# Mutating a nanobody against a bacterial DUF86 domain-containing protein

Target sequence: MSRSLKLYLEDILNSIRKIKSYTNQMTQAELSEDELKFDAVVYNLQIIGEATKNIPEDIRDRQIHIEWKKIIALRNIITHAYFSIDDEIVWDIIQTKLDPLKTCIELILKTENLEDNNEL

Starting nanobody, numbered sequentially along the chain: DVQLVESGGGLVQPGGSLRLSCAASGFTDDDYILGWFRQAPGKEREFIGAILVEFGWIFYAVSVKGRFTISRDNSKNTLYLQMNSLRPEDTAVYYCAAADDDEDDFGDFDYWGQGTLVTVSS

This is the structural model for those sequences.
């Protein structure tokens, strides 16, 4: 069970890293015009949302500053192939939501004793 | 009881505009999605766009992005669909629909209005 949680938390961190790498030094207009990178960002947001559904509620409830329902709702929107996510929503998430989430996930890894021992 | 009532349908010429309204009532919280669908004769129901009420997020089907605009008046709990640059293929019955925003059940629109007819004809 704790190995499964660790995998979900690491999926979130890896996807945050990818999104930040893909969008490094880009403007919103540049991302909106780059369909390949935009689709790659959206795909990684889906991964984040899916992994978030697998974090136990009691763990999520201790991190009240993260809008967990919003993250999961975003994944639900993305998985309906008919939907186009507004570029402004995606850009706001990149600029304002990923870093707080990253910090939160790193804290959960520590408090649940899920970090790799090779680093200690 | 949840009720959704559409209005504003009618006959319009190609290139014209029309605004649809959906009066929503009976919700006990804001954990729901309000959306627009349409169904042309002999075709399957097609998603147009929706708003996630709690967060105010609006999203559209790719086919209508740029031509149709969704907005909501929170004080009246009314969803709007502004349709511009209308084409004959936009002719359909337009439905307002709602879904609960639960983690496991999002995407199942269980509440539907009776629809309002939009006809785009020269």
């Amino acid at each position: 069970m704790s190995r499964s949680l660790k995998l979900y938390l690491e999926d979130i961190l890896n996807s945050i890293r990818k999104i930040k790498s893909y969008t490094n030094q880009m403007t919103q207009a540049e991302l909106s015009e780059d369909e390949l990178k935009f689709d790659a960002v959206v795909y990684n947001l889906q991964i984040i949302g899916e992994a978030t559904k697998n974090i136990p509620e009691d763990i999520r409830d201790r991190q009240i500053h993260i809008e967990w329902k919003k993250i999961i709702a975003l994944r639900n929107i993305i998985t309906h192939a008919y939907f186009s996510i507004d570029d402004e929503i995606v850009w706001d998430i990149i600029q304002t939501k990923l870093d707080p989430l990253k910090t939160c996930i790193e804290l959960i890894l520590k408090t649940e004793n899920l970090e790799d021992n090779n680093e200690l | 009881d949840v009720q959704l009532v559409e209005s504003g349908g009618g006959l319009v010429q190609p290139g014209g505009s029309l605004r649809l309204s959906c009066a929503a009532s009976g919700f006990t919280d804001d954990d729901y999605i309000l959306g627009w669908f349409r169904q042309a004769p002999g075709k399957e129901r097609e998603f147009i766009g929706a708003i996630l009420v709690e967060f105010g997020w609006i999203f559209y089907a790719v086919s209508v992005k740029g031509r149709f605009t969704i907005s909501r008046d929170n004080s009246k709990n009314t969803l709007y669909l502004q349709m511009n640059s209308l084409r004959p293929e936009d002719t359909a019955v337009y439905y307002c629909a709602a879904a609960d925003d639960d983690e496991d059940d999002f995407g199942d629109f269980d509440y539907w209005g009776q629809g309002t007819l939009v006809t785009v004809s020269s």

All structures and binding effects here were computed, and none was tested experimentally.

## Step 1: Asp31→Trp/Phe59→Ile

The binder's Asp31, in CDR1, formed a salt bridge with target Lys69, while Phe59 in CDR2 rested against target Ile77 and Phe83. The mutant was expected to be a far weaker binder than the starting design. It had no reliable pose, so lost charge pairing and reduced hydrophobic cover both remained possible causes.

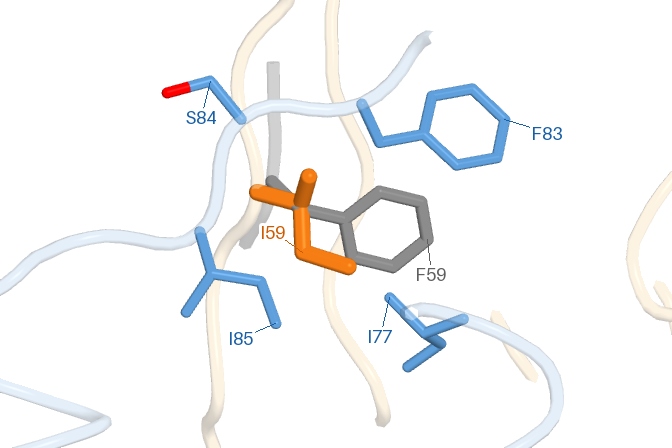
Phe59→Ile near target Ile77 and Phe83, with the old side chain gray, the new one orange and target residues blue. Each close-up shows one of several predicted models, with close polar atoms joined by dashes; the text counts only contacts that most of the models share.

## Step 2: Phe55→Arg/Phe106→Met

Phe55 in CDR2 lay along target Lys69 and Lys70, and Phe106 in CDR3 touched target Asn76, Ile77 and His80. Weaker binding was expected. The complex was uncertain, but an arginine beside two lysines may have been repelled.

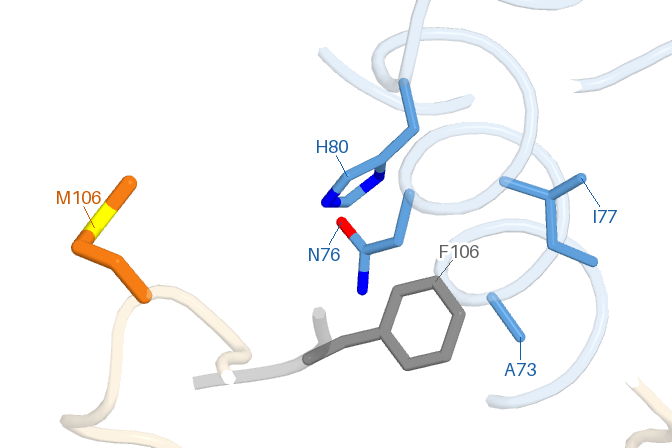
Phe106→Met, overlaid on the earlier pose, near target Asn76, Ile77 and His80.

## Step 3: Trp57→Ile/Phe59→Met

Trp57 in CDR2 covered target Lys70, Leu74, Ile77 and Ile89, next to Phe59 on Ile77 and Phe83. Replacing both gave what was expected to be a much weaker binder. No dependable pose emerged; perhaps the smaller side chains together left this hydrophobic surface underfilled.

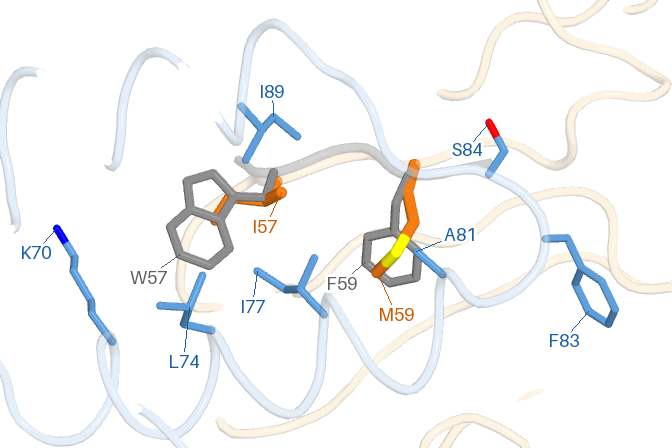
Trp57→Ile/Phe59→Met beside target Leu74, Ile77, Phe83 and Ile89.

## Step 4: Asp31→Lys/Phe106→Ile

Asp31 paired with target Lys69, and Phe106 met target Asn76, Ile77 and His80. Expected binding was about unchanged, and the starting design stayed in place. Ile106 kept the ring's partners, while Lys31 put a like charge near Lys69. The binder's Glu54 lost its bridge to that lysine, and its Ala50 gained target Phe83. The Lys69 bridges thus seemed dispensable, unless packing compensated.

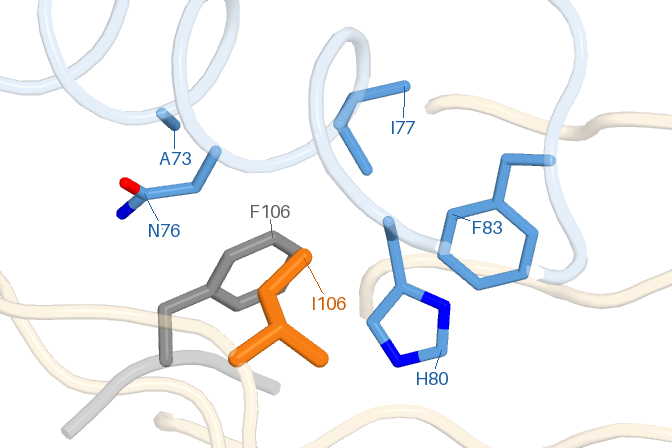
Phe106→Ile beside target Asn76, Ile77 and His80.

## Step 5: Trp57→Arg/Phe106→Gly

Trp57 and Phe106 both bordered target Ile77. This variant was expected to be a far weaker binder. It could not be placed confidently, plausibly because a charge now faced a nonpolar patch and glycine offered no side chain for packing.

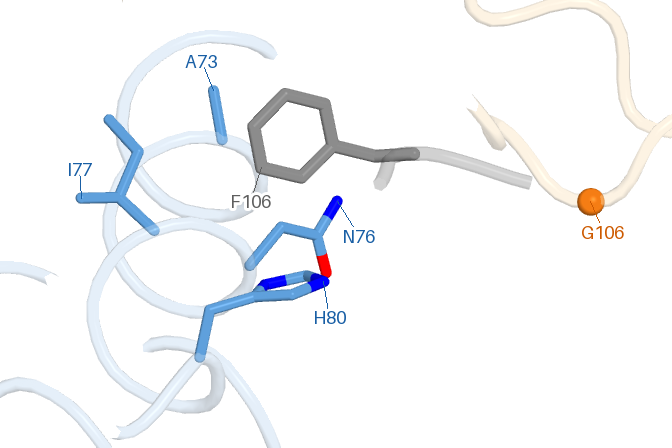
Phe106→Gly, overlaid on the earlier pose, near target Asn76, Ile77 and His80.

## Step 6: Phe106→Ser/Gly107→Glu

In CDR3, Phe106 leaned on target Asn76, Ile77 and His80, while Gly107 only grazed His80. The prediction was for much weaker binding. Without a trustworthy pose, lost nonpolar contact and the added charge were only candidate explanations.

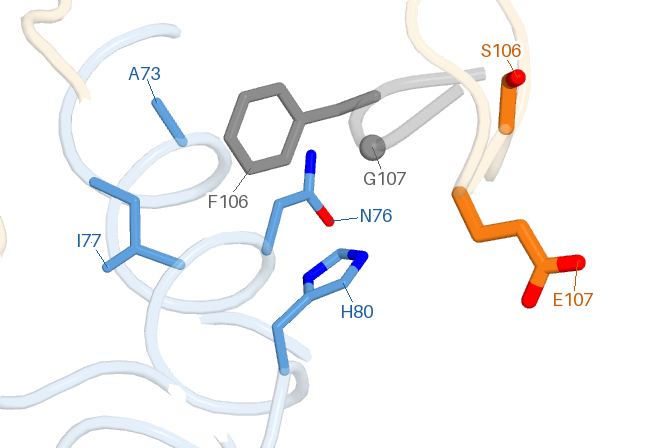
Phe106→Ser/Gly107→Glu, overlaid on the earlier pose, near target Ile77 and His80.

## Step 7: Phe55→Gln/Glu103→Val

Phe55 contacted target Lys69 and Lys70; Glu103 in CDR3 formed a salt bridge with target Arg60 and touched Ile72. A weaker binder was expected. Its placement was unclear, though removing either the ring or the carboxylate could have mattered.

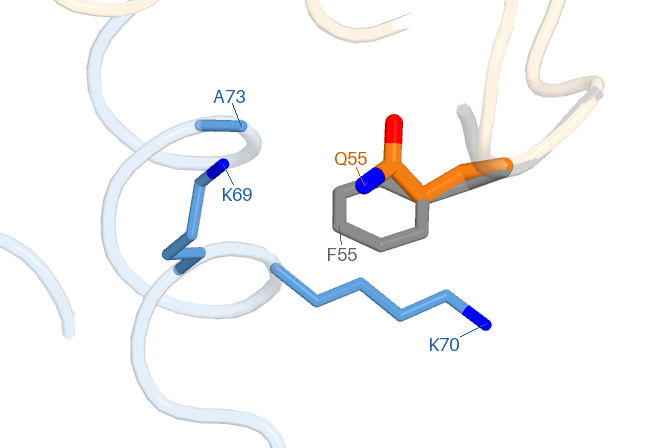
Phe55→Gln, overlaid on the earlier pose, near target Lys69 and Lys70.

## Step 8: Glu103→Ser/Phe106→Ile

These mutations replaced the partner of target Arg60 and the ring over target Ile77. The pair was expected to weaken binding, and gave no reliable complex. Since Ile106 had been tolerated in step 4, suspicion fell on losing Glu103.

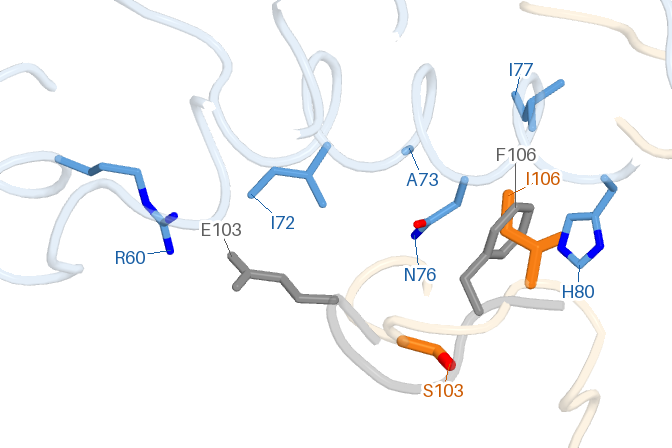
Glu103→Ser/Phe106→Ile near target Arg60, Ile72 and Ile77.

## Step 9: Gly107→Phe

Gly107 had made only glancing contact with target His80. The mutant was expected to be a stronger binder and became the best design so far. Phe107 packed against target His80 and Phe83, probably filling space that glycine left empty. The binder's Glu103 gained a backbone hydrogen bond to target Asn76, while its Phe106 gave up His80.

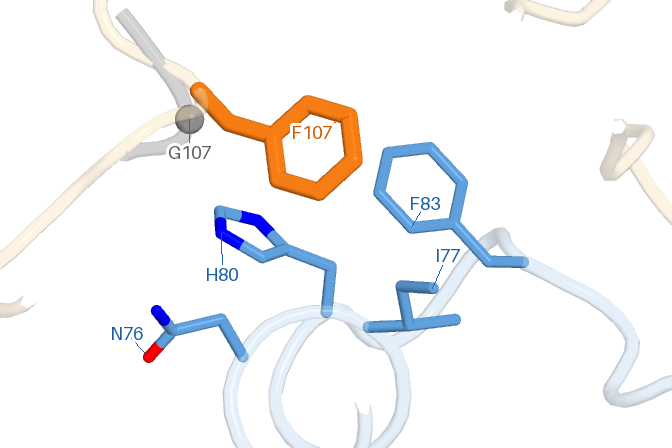
Gly107→Phe beside target His80 and Phe83.

## Step 10: Trp57→Ile/Phe107→Glu

Trp57 now spanned target Lys70, Ala73, Leu74, Ile77, Ile89 and Ile93, and Phe107 covered His80 and Phe83. Binding was expected to be far weaker than for the best design so far. The pose was unresolved, possibly because two nonpolar contacts were eroded together.

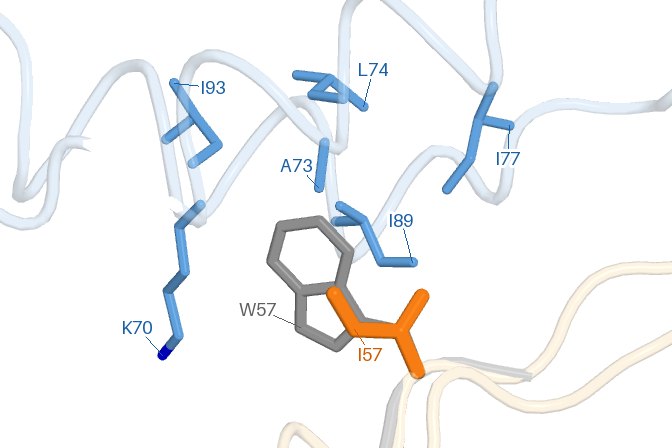
Trp57→Ile, overlaid on the earlier pose, near target Leu74, Ile77 and Ile89.

## Step 11: Glu103→Asn/Phe107→Gly

Glu103 bridged to target Arg60 and made backbone hydrogen bonds to Lys53 and Asn76; Phe107 sat on target His80 and Phe83. A much weaker binder was expected, with no convincing pose. Reverting position 107 presumably surrendered the earlier gain, and neutral asparagine could not form a salt bridge.

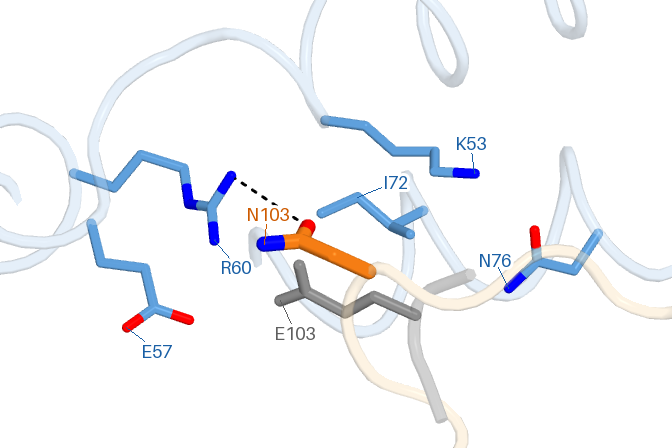
Glu103→Asn near target Lys53, Arg60 and Asn76.

## Step 12: Phe107→Thr

Here only the ring against target His80 and Phe83 was replaced. The result was expected to be a weaker binder. Thr107 made no lasting contact, and although the binder's Phe106 reached target Phe83 and its Leu52 reached Ile77, these apparently could not substitute for the ring.

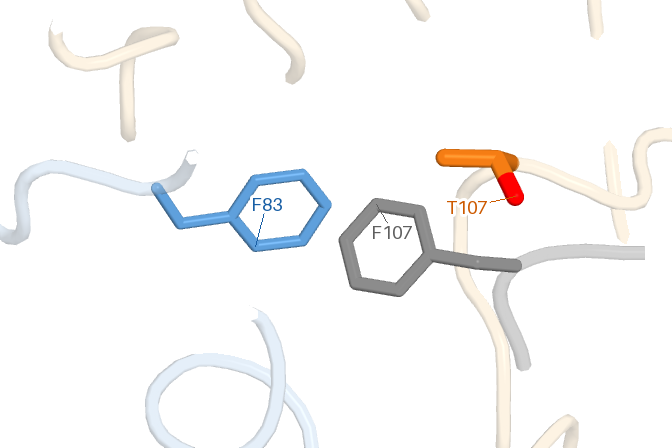
Phe107→Thr near target Phe83, with the old binder overlaid on the new pose.

## Step 13: Trp57→Met/Phe106→Trp

Trp57 occupied the patch around target Leu74, and Phe106 touched target Ala73, Asn76 and Ile77. Expected binding weakened. Met57 kept most partners but lost target Ala73 and Ile93, while Trp106 merely brushed His80. The binder's Asp31 and Glu103 lost their salt bridges, though its Ile58 gained a backbone bond to target Asp86. The bulky indole may have displaced CDR3.

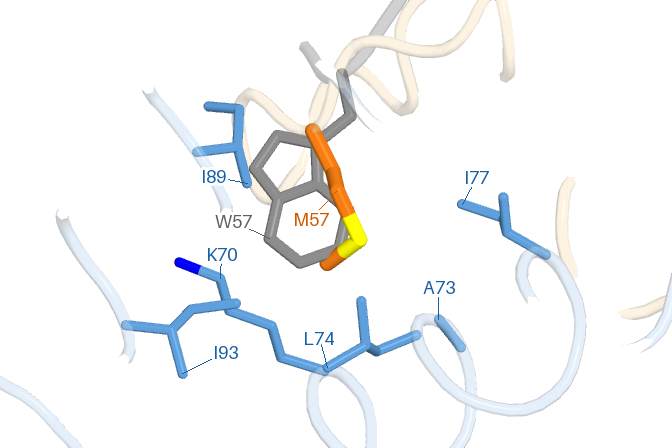
Trp57→Met beside target Leu74, Ile77 and Ile89.

## Step 14: Ile58→Lys/Asp101→Tyr

Neither Ile58 in CDR2 nor Asp101 in CDR3 touched the target consistently. This design was expected to be a stronger binder, and both mutations were carried forward alongside Phe107. Tyr101 packed against target Lys69 and Ala73 and hydrogen-bonded to Asn76, whereas Lys58 only skimmed the region around target Asp86. The contacts suggested a larger role for tyrosine, but neither mutation was tested alone.

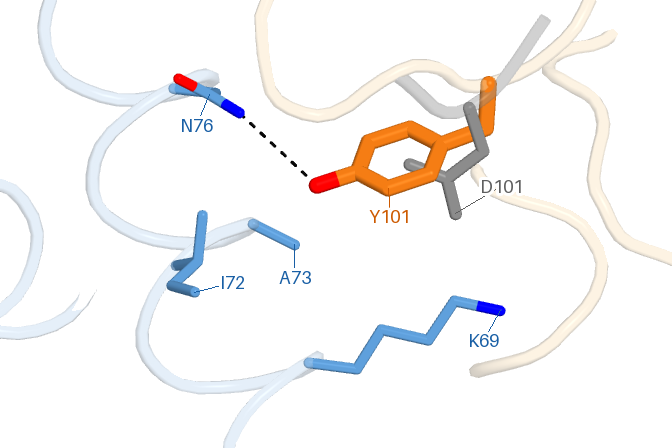
Asp101→Tyr beside target Lys69, Ala73 and Asn76.

## Step 15: Glu54→Pro/Phe55→Trp

In CDR2, Glu54 formed a salt bridge with target Lys69, and Phe55 lay against Lys69 and Lys70. The change was expected to make a weaker binder. Pro54 had no stable contact, and Trp55 picked up target Ala73 as the binder's Trp57 lost it. Proline may have constrained the loop, with little net packing gained.

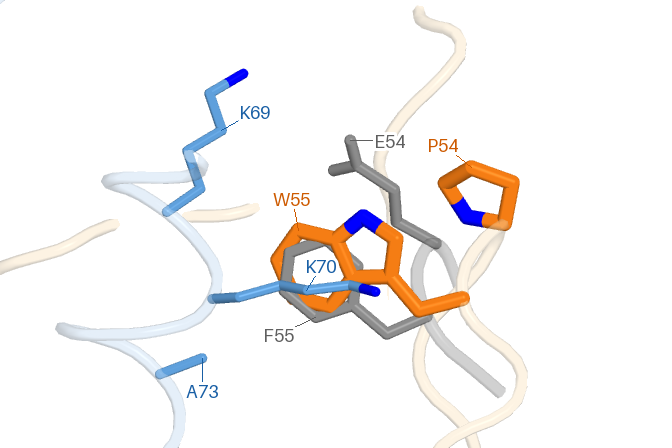
Glu54→Pro/Phe55→Trp beside target Lys69, Lys70 and Ala73.

## Step 16: Glu103→Arg

Glu103 still paired with target Arg60 and contacted Lys53, Ile72 and Asn76. With its charge reversed, the nanobody was expected to be a far weaker binder. Arg103 scarcely reached Asn76, the binder's Tyr101 lost its hydrogen bond there, and its Glu54 left target Lys69. Repulsion from Arg60 and Lys53 was the likely cause.

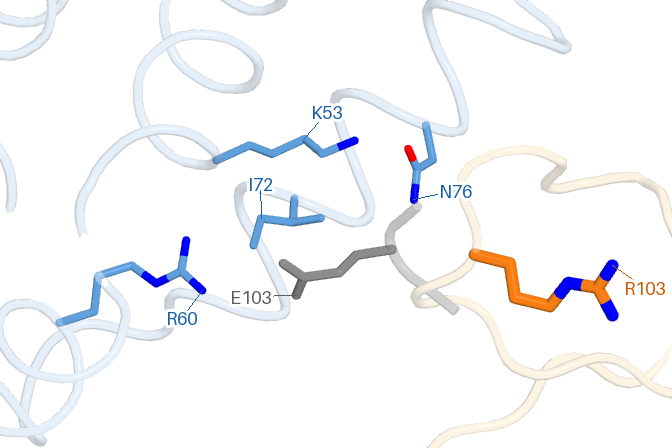
Glu103→Arg near target Lys53, Arg60 and Asn76.

## Step 17: Trp57→Leu/Lys58→Arg

Trp57 filled the patch around target Leu74 and Ile77, while Lys58 lightly touched target Ser84, Ile85, Asp86 and Ile89. A stronger binder was expected, making this the best design so far. Leu57 retained every partner except Ile93. Arg58 formed salt bridges with target Asp86 and Glu88, bonded backbone to backbone with Asp86 and packed against Ile89. The binder's Tyr60 also engaged Asp86. These gains apparently outweighed losing the bridges to target Lys69.

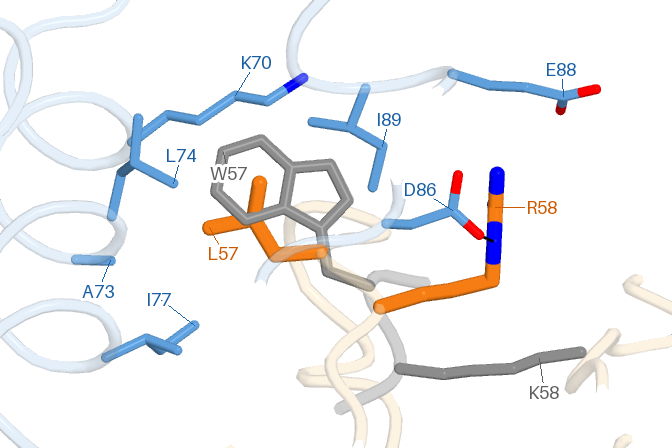
Trp57→Leu/Lys58→Arg beside target Leu74, Ile77, Asp86 and Glu88.

## Step 18: Phe59→Leu/Phe106→Leu

Phe59 nestled against target Ile77, Phe83 and Ile85, whereas Phe106 now only grazed Asn76 and Ile77. The double mutant was expected to be a much weaker binder. Leu106 contacted target Asn76 and His80, but Leu59 kept only Phe83, and the binder's Val62 lost its backbone bond to target Tyr82. Underfilling at position 59 seemed the likelier cause.

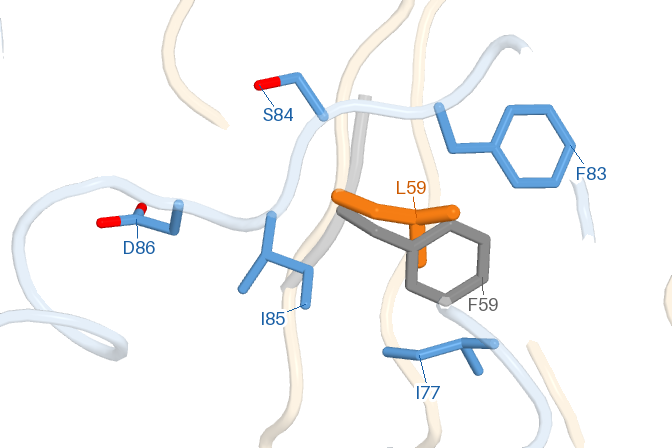
Phe59→Leu beside target Ile77, Phe83 and Ile85.

## Trp57→Leu/Ile58→Arg/Asp101→Tyr/Gly107→Phe

The best design overall came from step 17. It had a confidently modeled interface and was expected to be a far stronger binder than the starting nanobody.

Final sequence: DVQLVESGGGLVQPGGSLRLSCAASGFTDDDYILGWFRQAPGKEREFIGAILVEFGLRFYAVSVKGRFTISRDNSKNTLYLQMNSLRPEDTAVYYCAAADYDEDDFFDFDYWGQGTLVTVSS

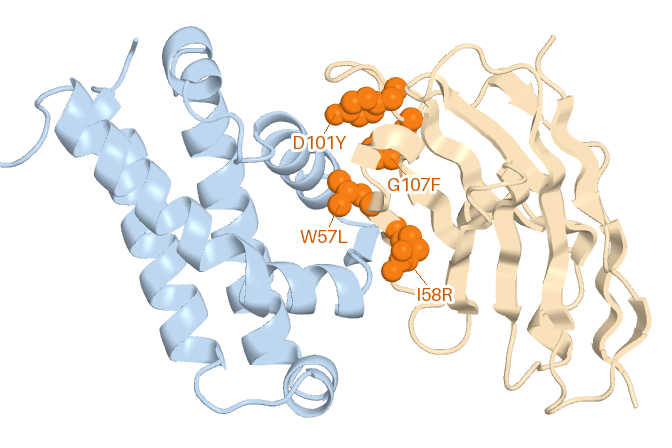
The final complex, with the target pale blue, the binder pale orange and mutated side chains as orange spheres.

The predictions favored hydrophobic cover over target Leu74, Ile77, Phe83 and Ile89, supplied by the binder's Phe47, Phe59, Phe107 and leucine or tryptophan at 57. Around this core they favored Arg58 facing target Asp86 and Glu88, Tyr101 reaching target Asn76, and Phe55 along target Lys69 and Lys70. Framework Tyr60 and Val62 added backbone bonds to target Ser84 and Tyr82, and framework Lys65 paired with target Asp87.

Glutamate was also preferred at binder position 103, although it was not among the final model's main contacts. Salt bridges to target Lys69 appeared expendable. The predictions argued against a positive charge at 103, a small or polar residue at 107 and, on the evidence of paired mutations only, replacing Phe59 or stripping the hydrophobic side chain from 106.